# Fitting a helical minibinder to a beta-barrel

Let's begin with an aspartate. It sits on a strand of our target, near other acidic residues, and a lysine and an arginine reach toward it from separate helices of the binder. The target is a THAP4-like heme-binding beta-barrel domain-containing protein from an unclassified Oleiphilus.

Here is the target sequence, possibly just one domain: MNNFEHLGPLALLVGTWIGDKGSDTSPEPDGTEKNTYRETVTYTPIGDVDNAEEQELVGVYYHQIVHRIRDNKHLHDQCGYWMWDKENDLVIHTLAIPRGVSVVLEGKVEKTENGWAFKLRGRDREGHIAQSVFMREKALTTSMSMNLELEENKLAYDLDMDLEIYGRSFDHLDHAELTKQSDT

And here is our starting minibinder, 67 residues long: SEDEERRLAAKFFVARLVHIMMEEGASLEEQRLVLLTLIEGTDDPFIKEALRRQLARVEEEMEAEAQ

Folding the sequences together gives this model.
Amino acid sequence: MNNFEHLGPLALLVGTWIGDKGSDTSPEPDGTEKNTYRETVTYTPIGDVDNAEEQELVGVYYHQIVHRIRDNKHLHDQCGYWMWDKENDLVIHTLAIPRGVSVVLEGKVEKTENGWAFKLRGRDREGHIAQSVFMREKALTTSMSMNLELEENKLAYDLDMDLEIYGRSFDHLDHAELTKQSDT
Amino acid sequence: SEDEERRLAAKFFVARLVHIMMEEGASLEEQRLVLLTLIEGTDDPFIKEALRRQLARVEEEMEAEAQ
């Protein structure tokens, strides 16, 4: 039993998670190399947040790193927060991506047999996505959607980022399955 | 919307299918065959569209390897 009960459905996130088989469907220049990726995600509790004395949030900071196992090429970096508004039964997931995109995702959490399921959504036309001038002009992110299933030692997610690049619609789809690392 | 959620679910289905095929070590040709079979066998237009988009990606990779 740990001391994270105040985090509610986010409590099981706390710690470090590793996955070696994450799926990445983004375009590759030639697709000729065999790639296995290592994803590391660390979630750390933060202090409570009070918005205008009307909304109380609890949550975690997270940092996600993805690299290619064969040569340790750094492929992805992302950080942000997972926050829970218990009164309104709302999860708020905020994140920043180094290429110049920031997103606010919101959604509901549901109790499952062995944990929790999250459905999070963000849309550019609703003001959820901020992006640099270059990204808005050349590689516009129009939506981001995430389903995440969380158990004590299992974390799995599906992610869709819809983009408009090179005059075309492009879907960046990802699926990953992670296991919590022992801190021993 | 309901259509948006159905389209998203179809995309996630395909993403999980790709994950499984990669774990099993499926070649690009094996992936192509699976996708073609599933496209022919499904009547759901959202799943069919998501499968066709993935098939196009696999075929592009196959062309790149042939060069």

Every structure and outcome here is computed, so each verdict comes from a prediction and none from an experiment.

That aspartate is the target's D171, and its partners are the binder's K11 and R53. Helix 1 supplies most of the starting interface, with L8 and F12 lying against the target's strands between charged neighbors. Each mutant is made from the best design so far, which we'll call the working design, and compared with it.

## 1. E to N at position 23

Following E to N at position 23, the complex is predicted to be more stable. This helix 1 residue trades a salt bridge with target K21 for a hydrogen bond to the backbone of target G22. The binder shifts, bringing its M22 against target G22 and its K11 against target D160. A neutral amide can donate a hydrogen bond, which may suit this stretch of backbone. We keep N23.

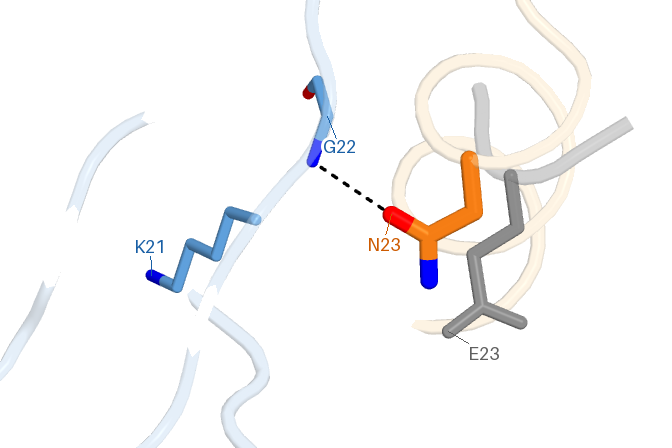
E to N at position 23, with the old side chain gray, the new one orange, and target K21 and G22 blue. In every panel, a dashed line is a polar contact in that particular model; the text follows the consensus of the predictions, so the two can differ.

## 2. L to N at position 8, M to Y at position 22

Together, L to N at position 8 and M to Y at position 22 likely make a much looser binder, by prediction. In the working design, L8 rests on target R121, S145 and D160, and M22 on target G22. The mutant cannot be placed reliably. Lost nonpolar packing may matter, but we cannot separate the substitutions.

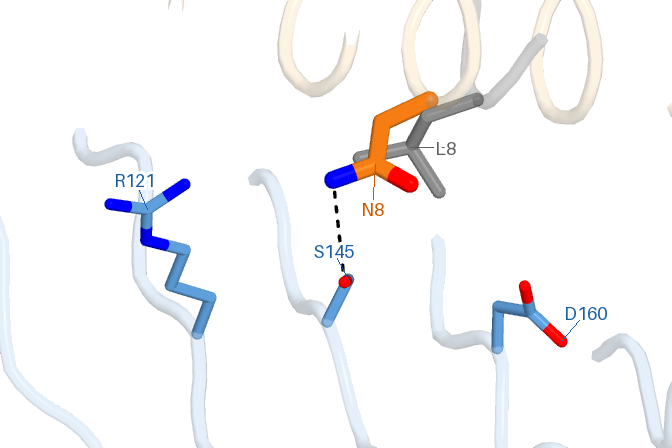
L to N at position 8, beside target R121, S145 and D160.

## 3. R to E at position 53

With R to E at position 53, the modelled mutant seems to bind far less strongly. From helix 3, arginine forms a salt bridge with target D171 and a hydrogen bond to the backbone of target S169. Glutamate instead puts a negative charge beside that aspartate, and binder R57 loses its hydrogen bond there. Repulsion is the natural inference.

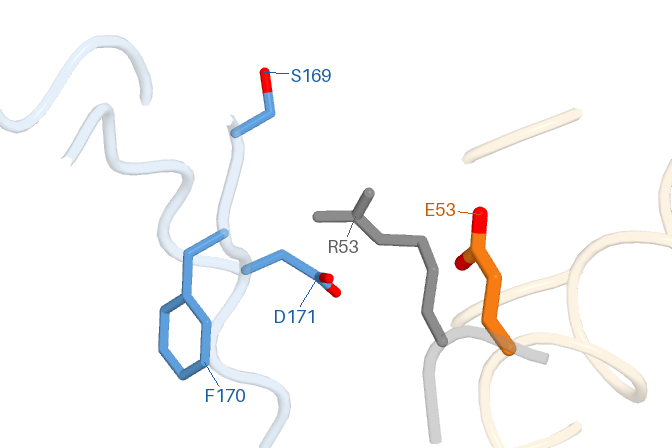
R to E at position 53, beside target S169, F170 and D171.

## 4. L to M at position 8

For L to M at position 8, the prediction is unfavorable. Methionine keeps leucine's contact with target S145 but loses R121 and D160. The binder shifts, gaining some contacts and giving up others, including its N23 hydrogen bond. Perhaps leucine's branched shape matters as well as its oiliness.

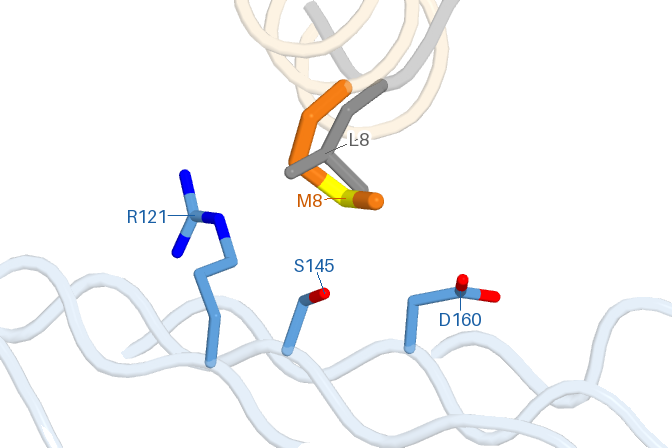
L to M at position 8, with target R121, S145 and D160.

## 5. E to K at position 65

Following E to K at position 65, the computed complex is about equally stable. On helix 3, glutamate only grazes target S26, and lysine only grazes target P27, so charge probably matters little here. We stay with E65.

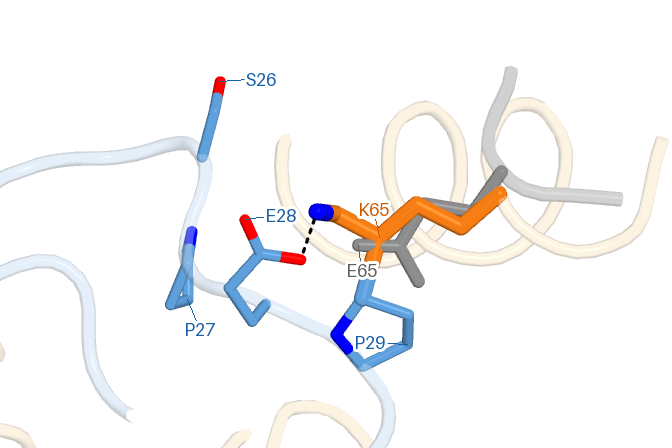
E to K at position 65, near target S26, P27, E28 and P29.

## 6. E to R at position 5, L to Y at position 8

E to R at position 5 with L to Y at position 8 is expected to make a far looser binder. Binder E5 forms a salt bridge with target R121, which an arginine could repel, while tyrosine could crowd leucine's spot. With no dependable model of this complex, both ideas remain guesses.

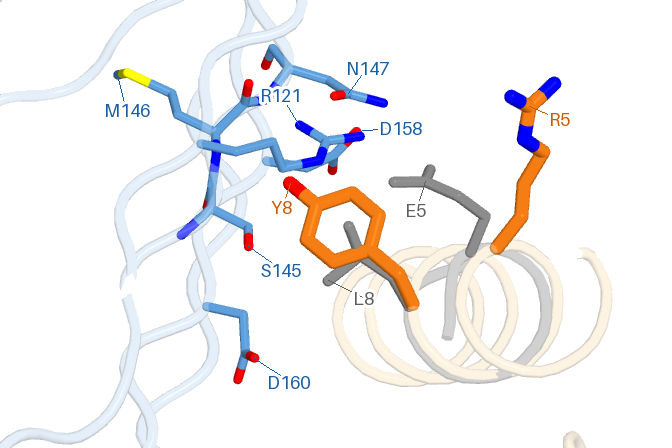
E to R at position 5 and L to Y at position 8, overlaid on the working design's pose near target R121, S145 and D160.

## 7. E to Q at position 5, F to Y at position 12

The mutant with E to Q at position 5 and F to Y at position 12 seems, in the prediction, to bind much less strongly. Its placement is uncertain. Glutamine removes the charge facing target R121, and tyrosine adds a hydroxyl where phenylalanine lies across target N147, D158, L159 and D160. Either could be responsible.

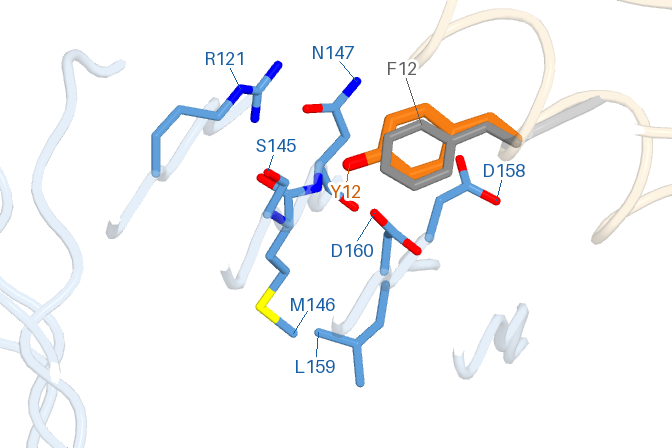
F to Y at position 12, overlaid on the working design's pose near target N147, D158, L159 and D160.

## 8. M to G at position 22

M to G at position 22 is computed to be unfavorable. The binder's methionine leans on the target's G22, which the new glycine hardly reaches. Glycine also tends to loosen helices, and that may add to the cost.

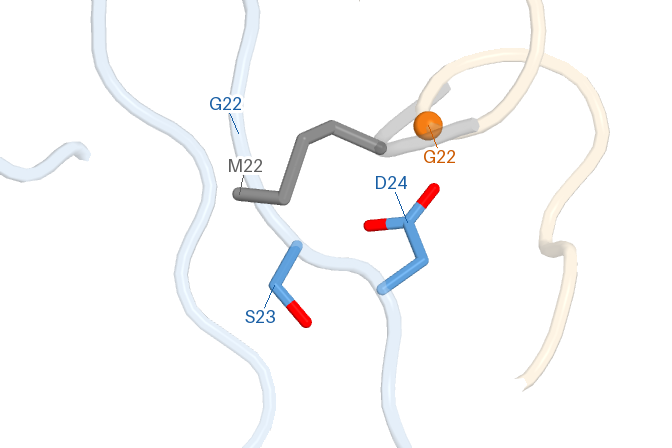
M to G at binder position 22, facing target G22, S23 and D24.

## 9. K to E at position 11, R to K at position 16

Following K to E at position 11 and R to K at position 16, the predicted complex is far less stable. Binder K11 forms salt bridges with target D160, D162 and D171, and binder R16 with target D158. No trustworthy arrangement emerges for the mutant. A glutamate among those aspartates is the obvious suspect, though it is never tested alone.

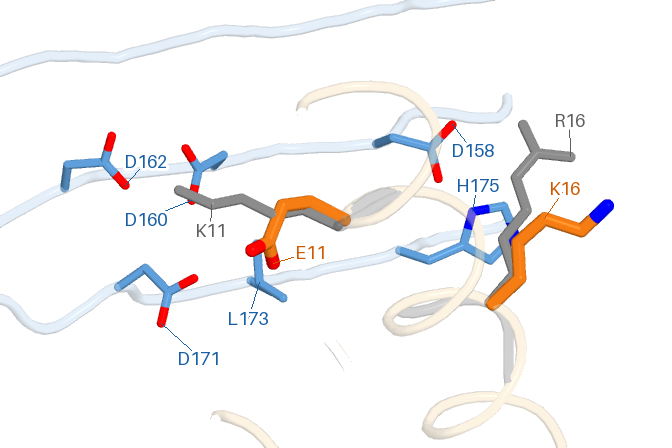
K to E at position 11 and R to K at position 16, overlaid on the working design's pose near target D158, D160, D162 and D171.

## 10. R to H at position 16, A to R at position 26

R to H at position 16 with A to R at position 26 is predicted to make a much looser binder. Binder R16 pairs with target D158 and rests on target H175, while binder A26, in a loop, has no lasting contact. Histidine, shorter and mostly neutral, would probably lose that salt bridge, but the mutant's position is unresolved and either substitution could contribute.

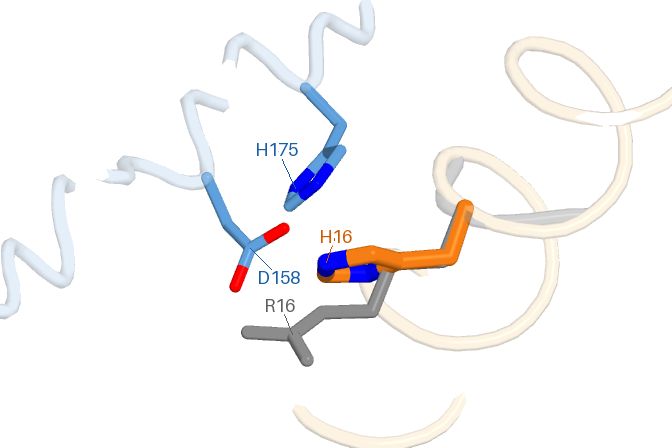
R to H at position 16, overlaid on the working design's pose beside target D158 and H175.

## 11. L to Q at position 8

With L to Q at position 8, the modelled mutant appears to bind less strongly. Glutamine hydrogen bonds to target S145 and D160, but leucine's packing against R121 and D160 disappears, as does binder E5's salt bridge. New hydrogen bonds apparently don't repay those losses. Our working design still carries only the N23 substitution.

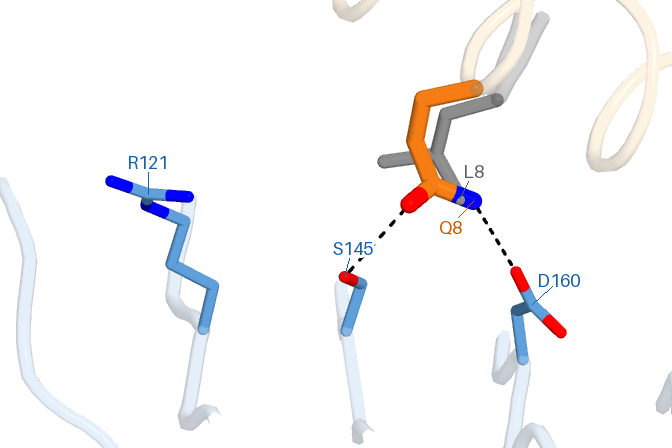
L to Q at position 8, among target R121, S145 and D160.

## 12. R to K at position 53, R to Y at position 57

For R to K at position 53 with R to Y at position 57, the prediction is favorable. Lysine preserves the salt bridge to target D171. Tyrosine gives up the one from position 57, but keeps the backbone hydrogen bond and settles against target T25, T32 and F170. The binder shifts, and its V18, M22 and Q31 meet target K34. Aromatic packing may explain the gain, although neither substitution is isolated. We keep both.

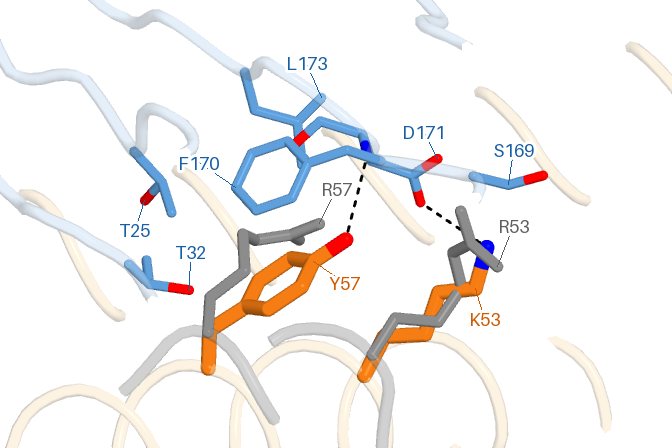
R to K at position 53 and R to Y at position 57, with target T25, T32, F170 and D171.

## 13. F to M at position 12, H to Y at position 19

Following F to M at position 12 and H to Y at position 19, the modelled complex is more stable. Methionine retains target N147 and D158, exchanging L159, D160 and L173 for S145 and M146. Tyrosine loses histidine's hydrogen bonds but stays against target K21 and H175 and extends to E177. Its longer reach may help, though the credit belongs to the pair. Both go forward.

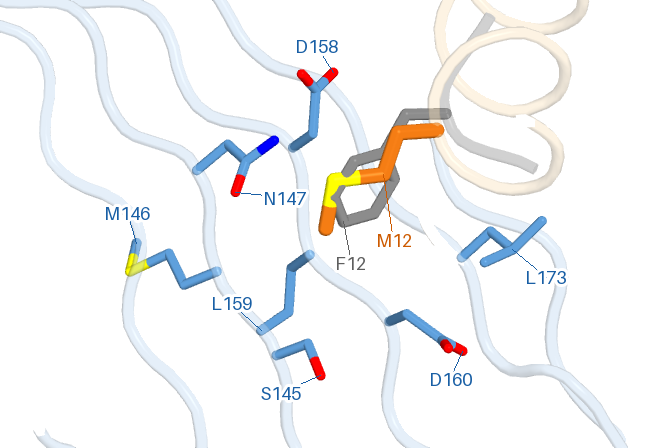
F to M at position 12, over target S145, M146, N147 and D158.

## 14. M to F at position 12, A to K at position 64

M to F at position 12 with A to K at position 64 likely leaves predicted binding neither tighter nor looser. Phenylalanine regains target L159 and D160, while position 64, on helix 3, makes no persistent contact either way. The binder shifts, moving its M22 from target K34, N35 and T36 to target G22. We keep neither substitution.

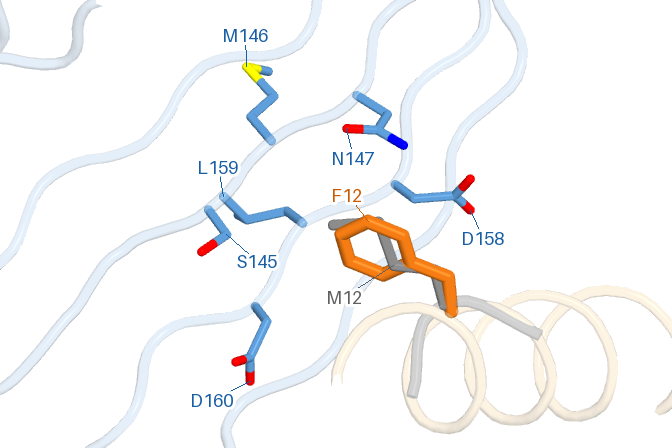
M to F at position 12, over target S145, N147, D158, L159 and D160.

## 15. A to K at position 64

With A to K at position 64 alone, the mutant seems to bind less strongly in the prediction. Neither side chain steadily touches the target, so direct contacts don't explain it, although the binder shifts and its M22 again leaves target K34, N35 and T36. Since the previous mutant breaks even with this same lysine, phenylalanine looks at least as suitable as methionine at position 12. That hints that Y19 drives the earlier gain.

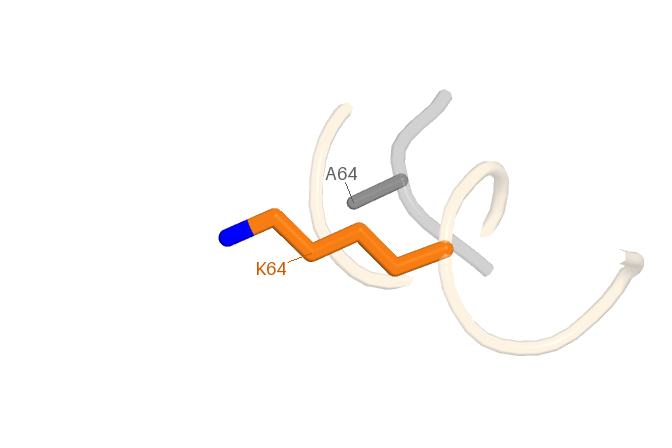
A to K at position 64, with no target residue near enough to draw.

## What this target wants

The best design is mutant 13, carrying M12, Y19, N23, K53 and Y57. It is predicted to bind far better than the start, with a confidently modelled interface.

Here is its sequence: SEDEERRLAAKMFVARLVYIMMNEGASLEEQRLVLLTLIEGTDDPFIKEALRKQLAYVEEEMEAEAQ

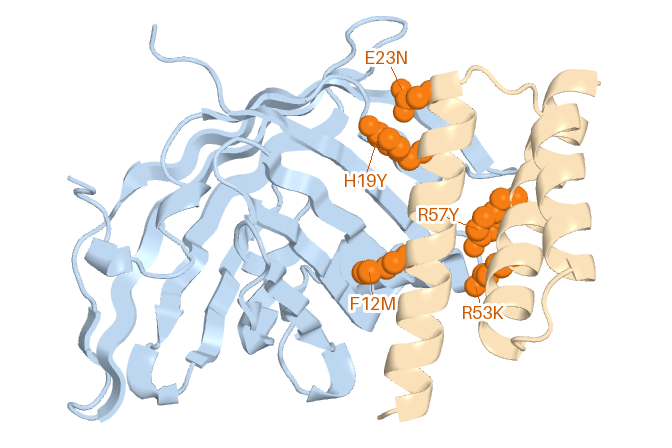
The final complex, with the target pale blue, the binder pale orange, and side chains that differ from the start as orange spheres.

So what do the predictions favor? First, matched charges. The binder's K11, R16 and K53 face the target's acidic patch of D158, D160, D162 and D171, while binder E4 and E5 pair with target R123 and R121.

Second, they favor side chains that lie snugly on the strands: leucine at binder position 8, methionine or phenylalanine at 12, and methionine at 22. They also favor a neutral amide at 23 and, within the pairs tested, tyrosines at 19 and 57.

They argue against an acid facing the target's aspartates, against replacing the binder's L8, and against glycine at 22. And lysine at 64 calls for caution, even though it makes no steady contact with the target.